# Shaping a Nanobody Against Mini-ribonuclease 3

The nanobody in this study covered a helical surface of Mini-ribonuclease 3 from Bacillota. A nonpolar patch of alanine and leucine lay among glutamates, with a group of arginines on a neighbouring helix.

Target sequence: MEQNQAPLCDRGQIQMLAYAYMGDALYDAFVRDRLIRRHPGETAHQLHLRAVRVVRCGAQAKTALGILDSLTPQERDIFRRGRNAKSPTVPKNADVGEYRLATGFEALLGYLHLHGNGERLQEILALCEAQGWEDE

Starting nanobody: QVQLVESGGGLVQAGGSLRLSCAASGFDSRYGAMAWYRQAPGKEREWVAAIALSTGFTKYADSVKGRFTISRDNAKNTVYLQMNSLKPEDTAVYYCYVSSRGFYWGQGTQVTVSA

Backbone model:
């Protein structure tokens, strides 16, 4: 009797949203690392307030647009496919366009990580930071 | 320990040129981004230009596009900012910035553009 679970395989939209799932964690960790180093005397609550301004969908959307031209053709394809991935729901009170841009951005980060492109991932994150997060 | 040393600042007449250098040591320069920022008296520090170290991709603030060029000499681990057609509004302290596994600022170099 075959098991009830199908393998998690390369099935289009689900695969892109899984990359975004990973990318969300990667970006959050990078942002926290940089904010802690910039503000070593602040409480976790103060750091959290700073981080939210950087990692929310609107901020991620602006960040992604700022580095779009730095992407290779393959990276642009992954970003576009992540942006266009069909999500069952968009979070309440979210701008749909910003949510989709943020999802594309996170899918790119997750893809680079899961495919062993860690050095390129770090370079993209560095470009995002180098453009300024508004919050010094 | 990462160190960034800027040089090339000075006094120049409007319409003139300067070339800033940022010599970097103590980090792997294959990956990451380097940037130039500037700060005029009484103003917030502002981004000027950035370069991706692995690809050489460059990006510029609108206020300097077409006049400034960021470049890198891989052999010398040095980033340059060629500033042409300088204006009095370009007067500022210019800072080198690197972002990779960490982030680091240079001490700055003064650029003064006289009318």
């Amino acid at each position: 009797m075959e098991q009830n679970q199908a393998p998690l395989c390369d099935r289009g939209q689900i695969q892109m949203l899984a990359y975004a799932y990973m990318g969300d964690a990667l970006y959050d960790a990078f942002v926290r690392d940089r904010l802690i180093r910039r503000h070593p005397g602040e409480t976790a609550h103060q750091l959290h307030l700073r981080a939210v301004r950087v990692v929310r969908c609107g901020a991620q959307a602006k960040t992604a647009l700022g580095i779009l031209d730095s992407l290779t053709p393959q990276e642009r394809d992954i970003f576009r496919r992540g942006r266009n991935a069909k999500s069952p729901t968009v979070p309440k009170n979210a701008d749909v366009g910003e949510y989709r841009l943020a999802t594309g951005f996170e899918a790119l980060l997750g893809y680079l990580h899961l495919h062993g492109n860690g050095e390129r991932l770090q370079e993209i994150l560095a470009l995002c930071e180098a453009q300024g997060w508004e919050d010094e | 320990q990462v160190q960034l040393v800027e040089s090339g600042g000075g006094l120049v007449q409007a319409g003139g040129s300067l070339r800033l250098s940022c010599a970097a040591s103590g980090f792997d320069s294959r990956y990451g981004a380097m940037a130039w920022y500037r700060q005029a008296p009484g103003k917030e520090r502002e981004w000027v230009a950035a370069i991706a170290l692995s690809t050489g991709f460059t990006k510029y603030a609108d206020s300097v596009k077409g006049r400034f060029t960021i470049s890198r000499d891989n052999a010398k681990n040095t980033v340059y900012l060629q500033m042409n057609s300088l204006k009095p509004e370009d007067t500022a302290v210019y800072y080198c910035y690197v972002s990779s596994r960490g982030f680091y600022w240079g001490q700055g170099t003064q650029v003064t553009v006289s009318a």

Residues are numbered sequentially along each chain, not by an antibody scheme. All structures and outcomes came from a model's predictions, and nothing was measured in a laboratory. Each round made replacements in the current lead, the best nanobody up to that point.

## Round 1: G32R

Gly32, in the binding loop CDR1, only grazed the target's Glu123 and Ala126. With arginine there, the nanobody was far less likely to bind, by the model, and the starting design remained the current lead. No reliable complex emerged, perhaps because a long side chain had no room so near the helix.

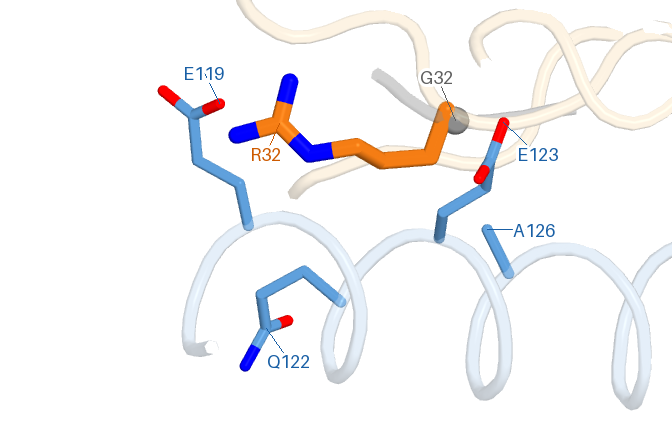
G32R near target Glu123 and Ala126, with the old residue gray, the new one orange and target residues blue. The close-ups each come from a single predicted structure, whose polar contacts are dashed; some don't hold up in repeat predictions, and the text doesn't count them.

## Round 2: Y31R and S100E

Tyr31 in CDR1 lay against the target's Glu119 and hydrogen-bonded to it, while the backbone of Ser100 in CDR3 bonded to target Arg34. The model judged the variant less likely to bind, and it was dropped. Its placement was uncertain, so contacts could not explain why two seemingly complementary charges did not help.

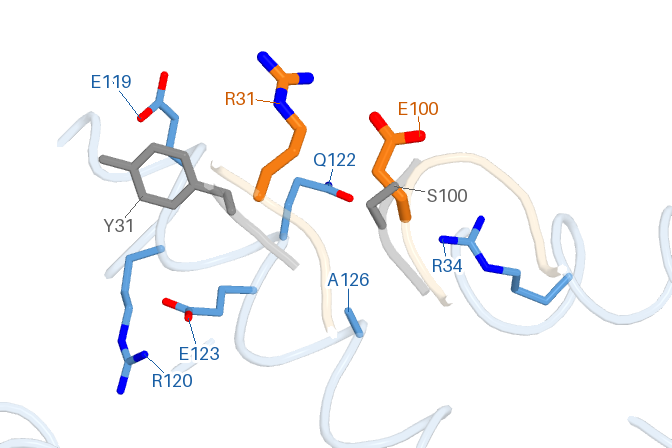
Y31R and S100E with target Arg34, Glu119 and Arg120.

## Round 3: F103A

Phe103 in CDR3 rested against the target's Arg34, Arg37 and Arg38. Trimming it to alanine made predicted binding more likely, and this design became the current lead. Ala103 still touched Arg34, and the binder's Arg101 gained a salt bridge to target Glu2. Removing the ring may have let the loop settle more comfortably beside the arginines.

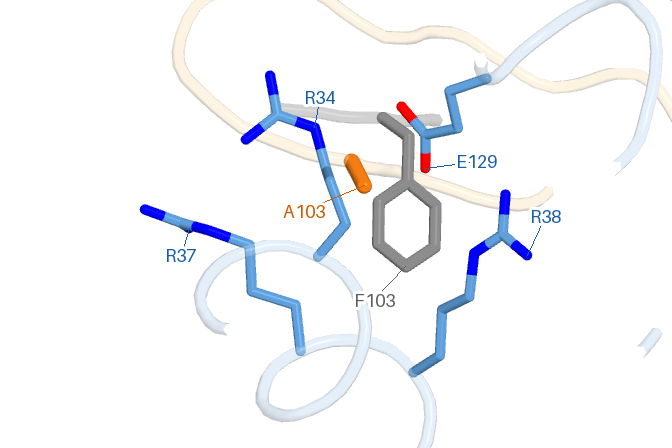
F103A beside target Arg34, Arg37 and Arg38.

## Round 4: S99N and S100T

In CDR3, Ser99 hydrogen-bonded to target Arg34 and Glu129 and touched Ala126, while the Ser100 backbone bonded to target Arg34 and Gln122. By the model, the pair left the nanobody less likely to bind, and neither was kept. Asn99 preserved its partners, but Thr100 merely brushed Gln122, and the salt bridge to target Glu2 disappeared. The larger side chains may have displaced the loop backbone.

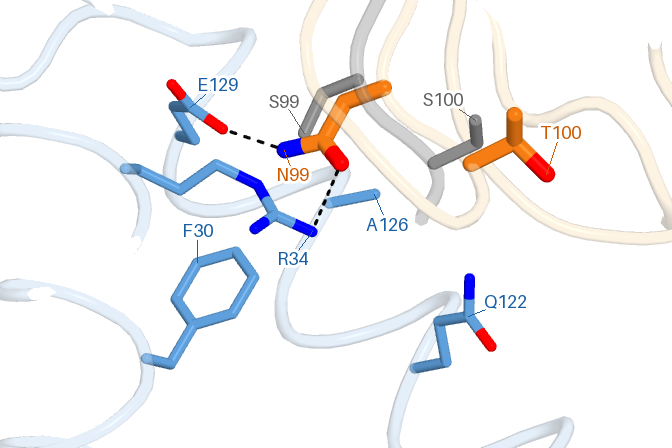
S99N and S100T with target Arg34, Gln122 and Glu129.

## Round 5: T55N, T58A and R101S

In CDR2, Thr55 skimmed target Arg120 and Glu123, and Thr58 had no lasting contact. Arg101 in CDR3 held the salt bridge to target Glu2. The combination was more likely to bind, according to the model, and all three replacements were carried forward.

Asn55 lightly touched target Ser70 and Arg120, Ser101 grazed target Arg34, Arg37 and Gln122, and the binder's Arg30 gained a salt bridge to target Glu119. Removing a positive charge near the target's arginines plausibly helped, although no replacement was tested alone.

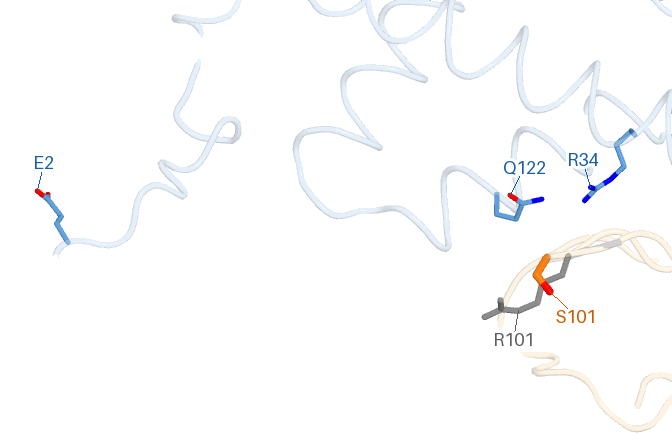
R101S with target Glu2, Arg34 and Gln122.

## Round 6: G32I, A52Y and L53R

The backbones of Gly32 and of Leu53 in CDR2 hydrogen-bonded to target Glu123, and Ala52 nestled against that glutamate and target Leu127. Binding became far less likely in the model, so the current lead stood. The variant could not be placed with confidence; the added bulk probably crowded the helix.

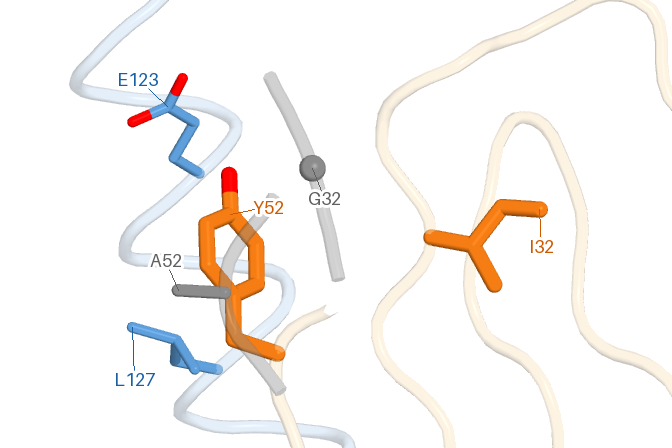
G32I and A52Y beside target Glu123 and Leu127.

## Round 7: L53F, S54A and S101G

Leu53 and Ser54 both bonded to target Glu123 through their backbones, and Ser54 added its hydroxyl. Ser101 made only glancing contacts. This variant was predicted to be less likely to bind and was set aside.

Ala54 kept its backbone bond, but Phe53 hardly reached Glu123, and Gly32 lost its bond to it. The binder's Ser100 and Ala103 also let go of target Arg34. A missing hydroxyl and a more flexible CDR3 could each have contributed.

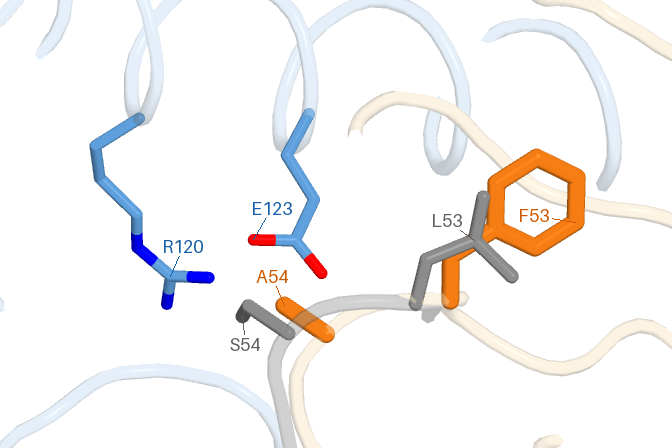
L53F and S54A near target Arg120 and Glu123.

## Round 8: Y97A

Tyr97 in CDR3 leaned on target Glu129 and hydrogen-bonded to it. Alanine made the nanobody less likely to bind, by the model, and tyrosine stayed. Ala97 had no stable contact, and the binder's Gly32, Tyr37 and Ser99 lost hydrogen bonds to target Glu123, Arg38 and Arg34, respectively. The tyrosine thus seemed to brace the wider interface.

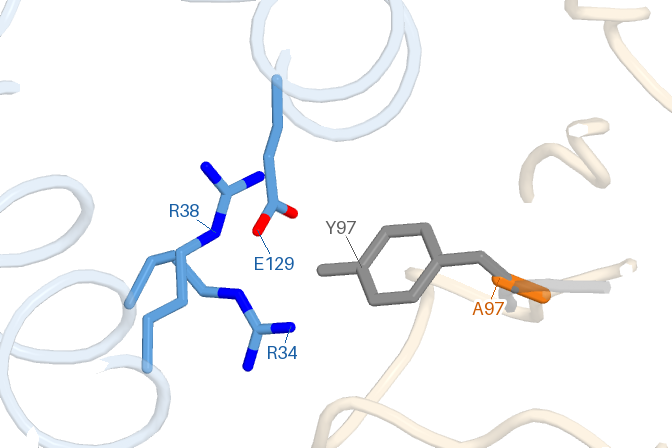
Y97A with target Arg34, Arg38 and Glu129.

## Round 9: A33M

Ala33 in CDR1 sat against target Ala126. The model rated the methionine variant more likely to bind, making it the current lead. Met33 reached both Ala126 and Ala130 of the target, although the binder's Ser99 no longer touched Ala126. A flexible, nonpolar side chain probably filled the space above these small residues.

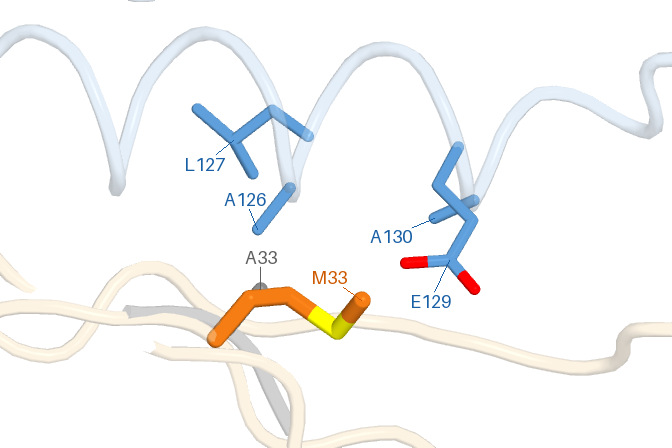
A33M beside target Ala126, Leu127 and Ala130.

## Round 10: Y97N and S99A

Tyr97 and Ser99 both hydrogen-bonded to target Glu129, and Ser99 also bonded to target Arg34. Replacing both left a design far less likely to bind in the prediction, and it was discarded. No dependable arrangement was found. Short asparagine and nonpolar alanine may have left Glu129 without partners.

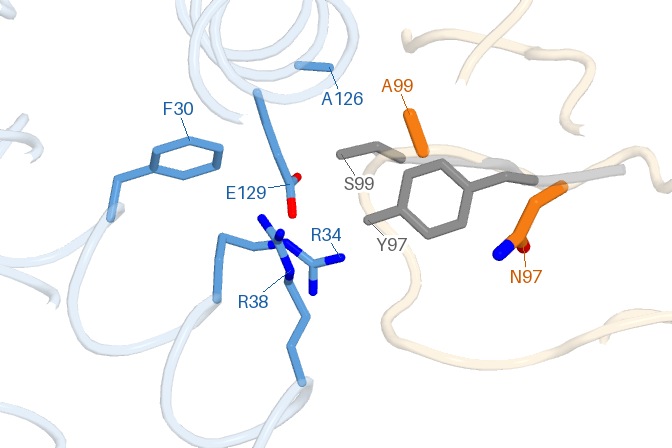
Y97N and S99A with target Arg34, Arg38 and Glu129.

## Round 11: S100D

Ser100 held target Arg34 through a backbone hydrogen bond. With aspartate, the nanobody was about as likely to bind as before, by the model, and the current lead was retained. Asp100 made the same bond, while contacts elsewhere were both gained and lost. The new charge formed no salt bridge, which may explain the lack of benefit.

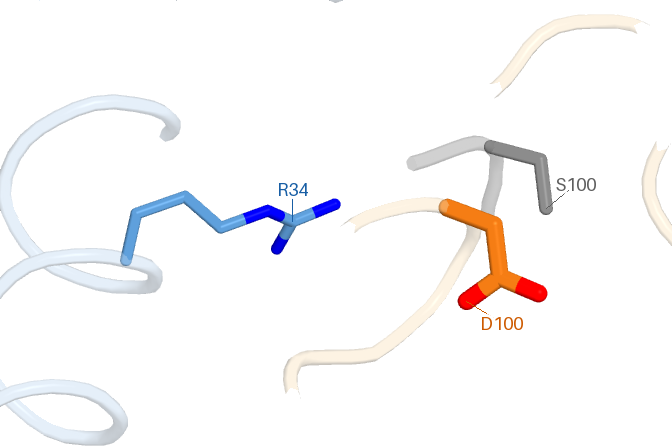
S100D beside target Arg34.

## Round 12: G32F, Y97A and S99A

Gly32 bonded to target Glu123, Tyr97 to target Glu129, and Ser99 to target Glu129 and Arg34. The model found this variant far less likely to bind, and it was not kept. Its position was unresolved, but the replacements plausibly crowded one glutamate while abandoning the other.

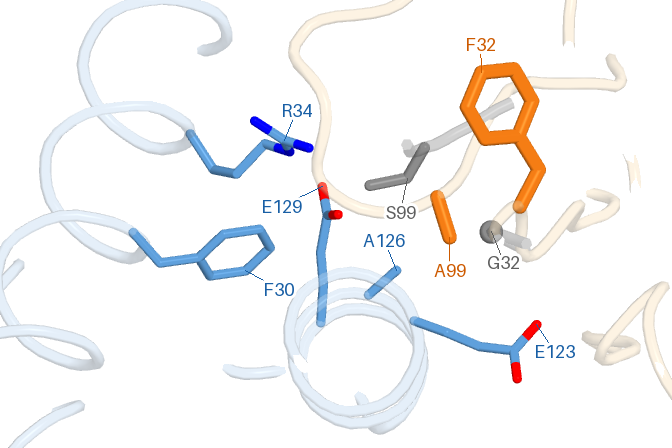
G32F and S99A laid onto the earlier design's pose, with target Arg34, Glu123 and Glu129.

## Round 13: A52D and L53Y

Ala52 touched target Glu123 and Leu127, and the Leu53 backbone bonded to Glu123. Modelled binding was far less likely after these replacements, and both were rejected. Asp52 touched only Leu127, Tyr53 made no steady contact, and the binder's Gly32 and Ser54 lost their backbone bonds to Glu123. Repulsion between aspartate and glutamate was a possible cause, though the tyrosine may have shared the blame.

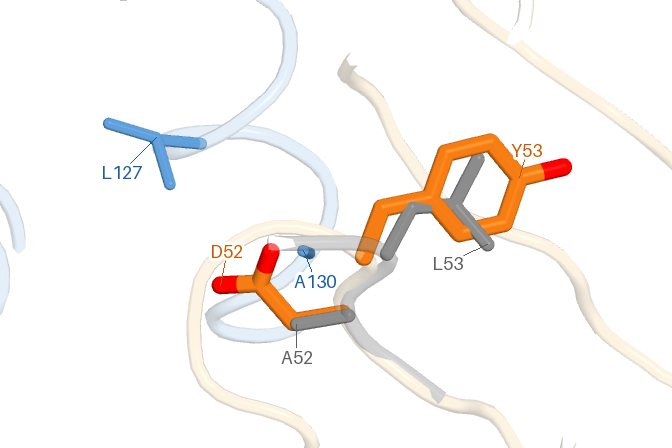
A52D and L53Y near target Leu127 and Ala130, with the old binder laid onto the new pose.

## Round 14: Y31S, M33D and G102Q

Tyr31 lay on target Glu119 and Arg120, Met33 covered target Ala126 and Ala130, and the backbone of Gly102 in CDR3 bonded to target Arg34. The result was far less likely to bind, by the model, leaving the current lead unchanged. No trustworthy complex was available to inspect. Placing a charge on the nonpolar patch and removing an aromatic ring may both have been costly.

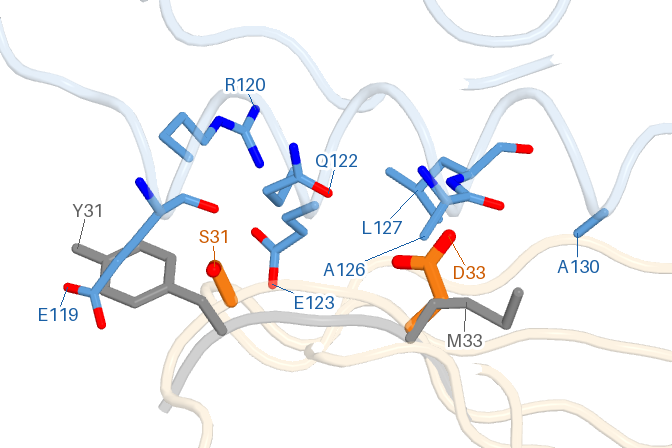
Y31S and M33D laid onto the earlier design's pose, with target Glu119, Arg120, Ala126 and Ala130.

## Round 15: G32K

Gly32 met target Glu123 through its backbone. Lysine alone made predicted binding far less likely, so glycine stayed. The model settled on no clear orientation. As with arginine, lack of space apparently outweighed any attraction to the nearby glutamates.

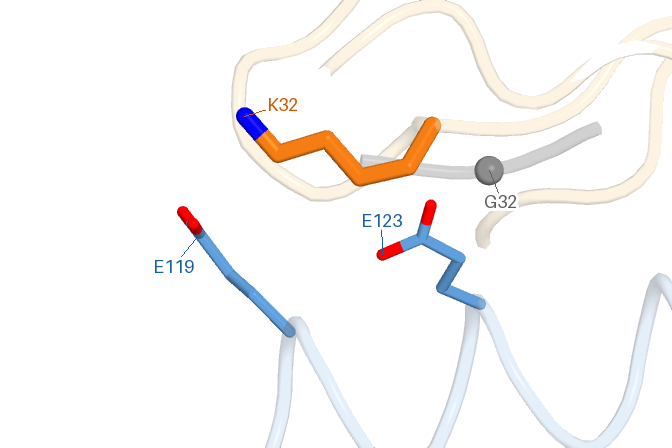
G32K near target Glu119 and Glu123.

## Round 16: G32K, Y97I and A103P

Gly32 and Tyr97 bonded to target Glu123 and Glu129, respectively, and Ala103 touched target Arg34. This design was far less likely to bind in the model and was abandoned. It gave no convincing complex, but neither had G32K alone, so little could be learned about the other replacements.

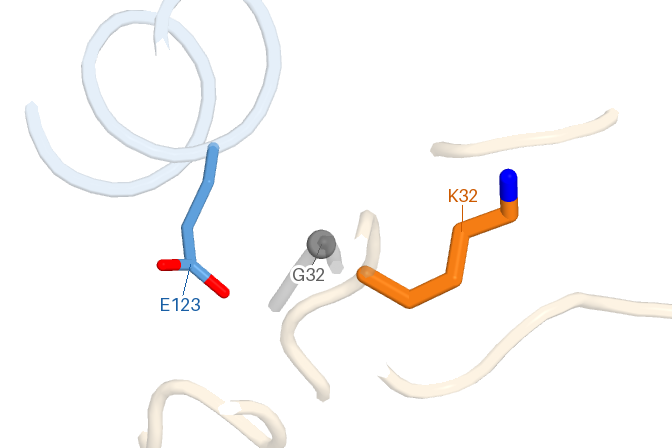
G32K laid onto the earlier design's pose, beside target Glu123.

## Round 17: F57W and G102N

Phe57 in CDR2 rested on target Asp69, Ser70 and Leu127, and the Gly102 backbone bonded to target Arg34. Together the replacements made the nanobody more likely to bind, by the model, and both were kept.

Trp57 retained the old ring's contacts and added target Ile67, while Asn102 hydrogen-bonded to target Arg37 instead of Arg34. The binder's Met33 now reached Leu127, although Ala52 slipped off target Glu123. Broader packing, the new hydrogen bond or both could explain the gain.

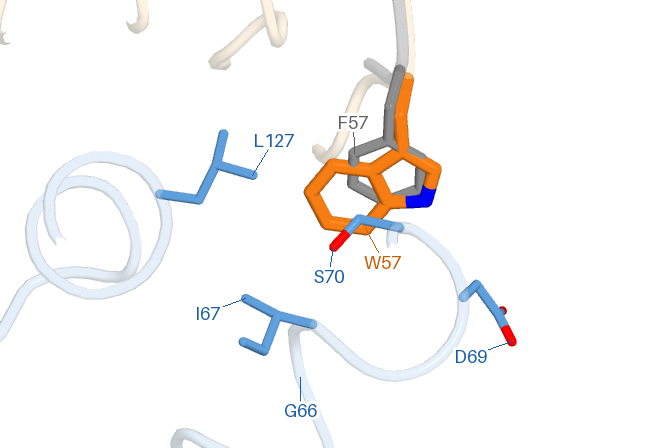
F57W with target Ile67, Asp69, Ser70 and Leu127.

## The resulting design

Round 17 gave the best design, which carried A33M, T55N, F57W, T58A, R101S, G102N and F103A. By the model, it was far more likely to bind than the starting nanobody, and its interface was confidently predicted.

Final sequence: QVQLVESGGGLVQAGGSLRLSCAASGFDSRYGMMAWYRQAPGKEREWVAAIALSNGWAKYADSVKGRFTISRDNAKNTVYLQMNSLKPEDTAVYYCYVSSSNAYWGQGTQVTVSA

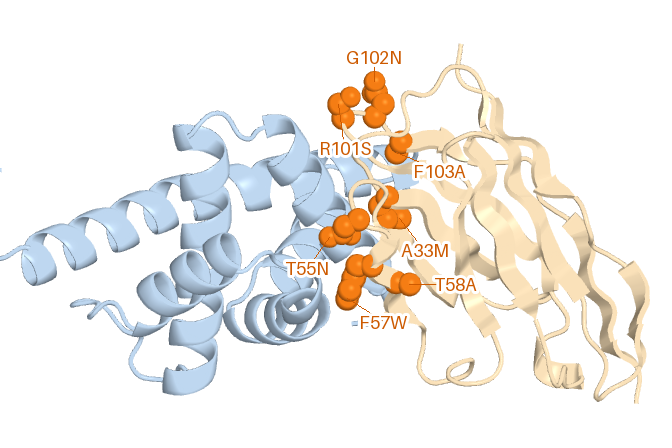
The whole final complex, with the target pale blue, the binder pale orange and side chains that differ from the start as orange spheres.

## What this target wants from a binder

The predictions favored a close fit around target Glu123, held by the backbones of binder Gly32, Leu53 and Ser54 and by the Ser54 hydroxyl. Target Glu129 was best served by the hydroxyls of binder Tyr97 and Ser99.

Between these polar anchors, the model favored nonpolar cover for target Ala126, Leu127 and Ala130. The binder supplied it with methionine at 33, a small alanine at 52, a large aromatic at 57 and framework Trp47. Beside the target's arginines, the preferred designs had small, uncharged residues at binder positions 100 to 103.

The predictions argued against bulk at binder position 32 and against losing Tyr97. Less directly, since these replacements came in groups, they also disfavored replacing Tyr31, removing the hydroxyls at 54 and 99, and placing acidic side chains at 33 or 52.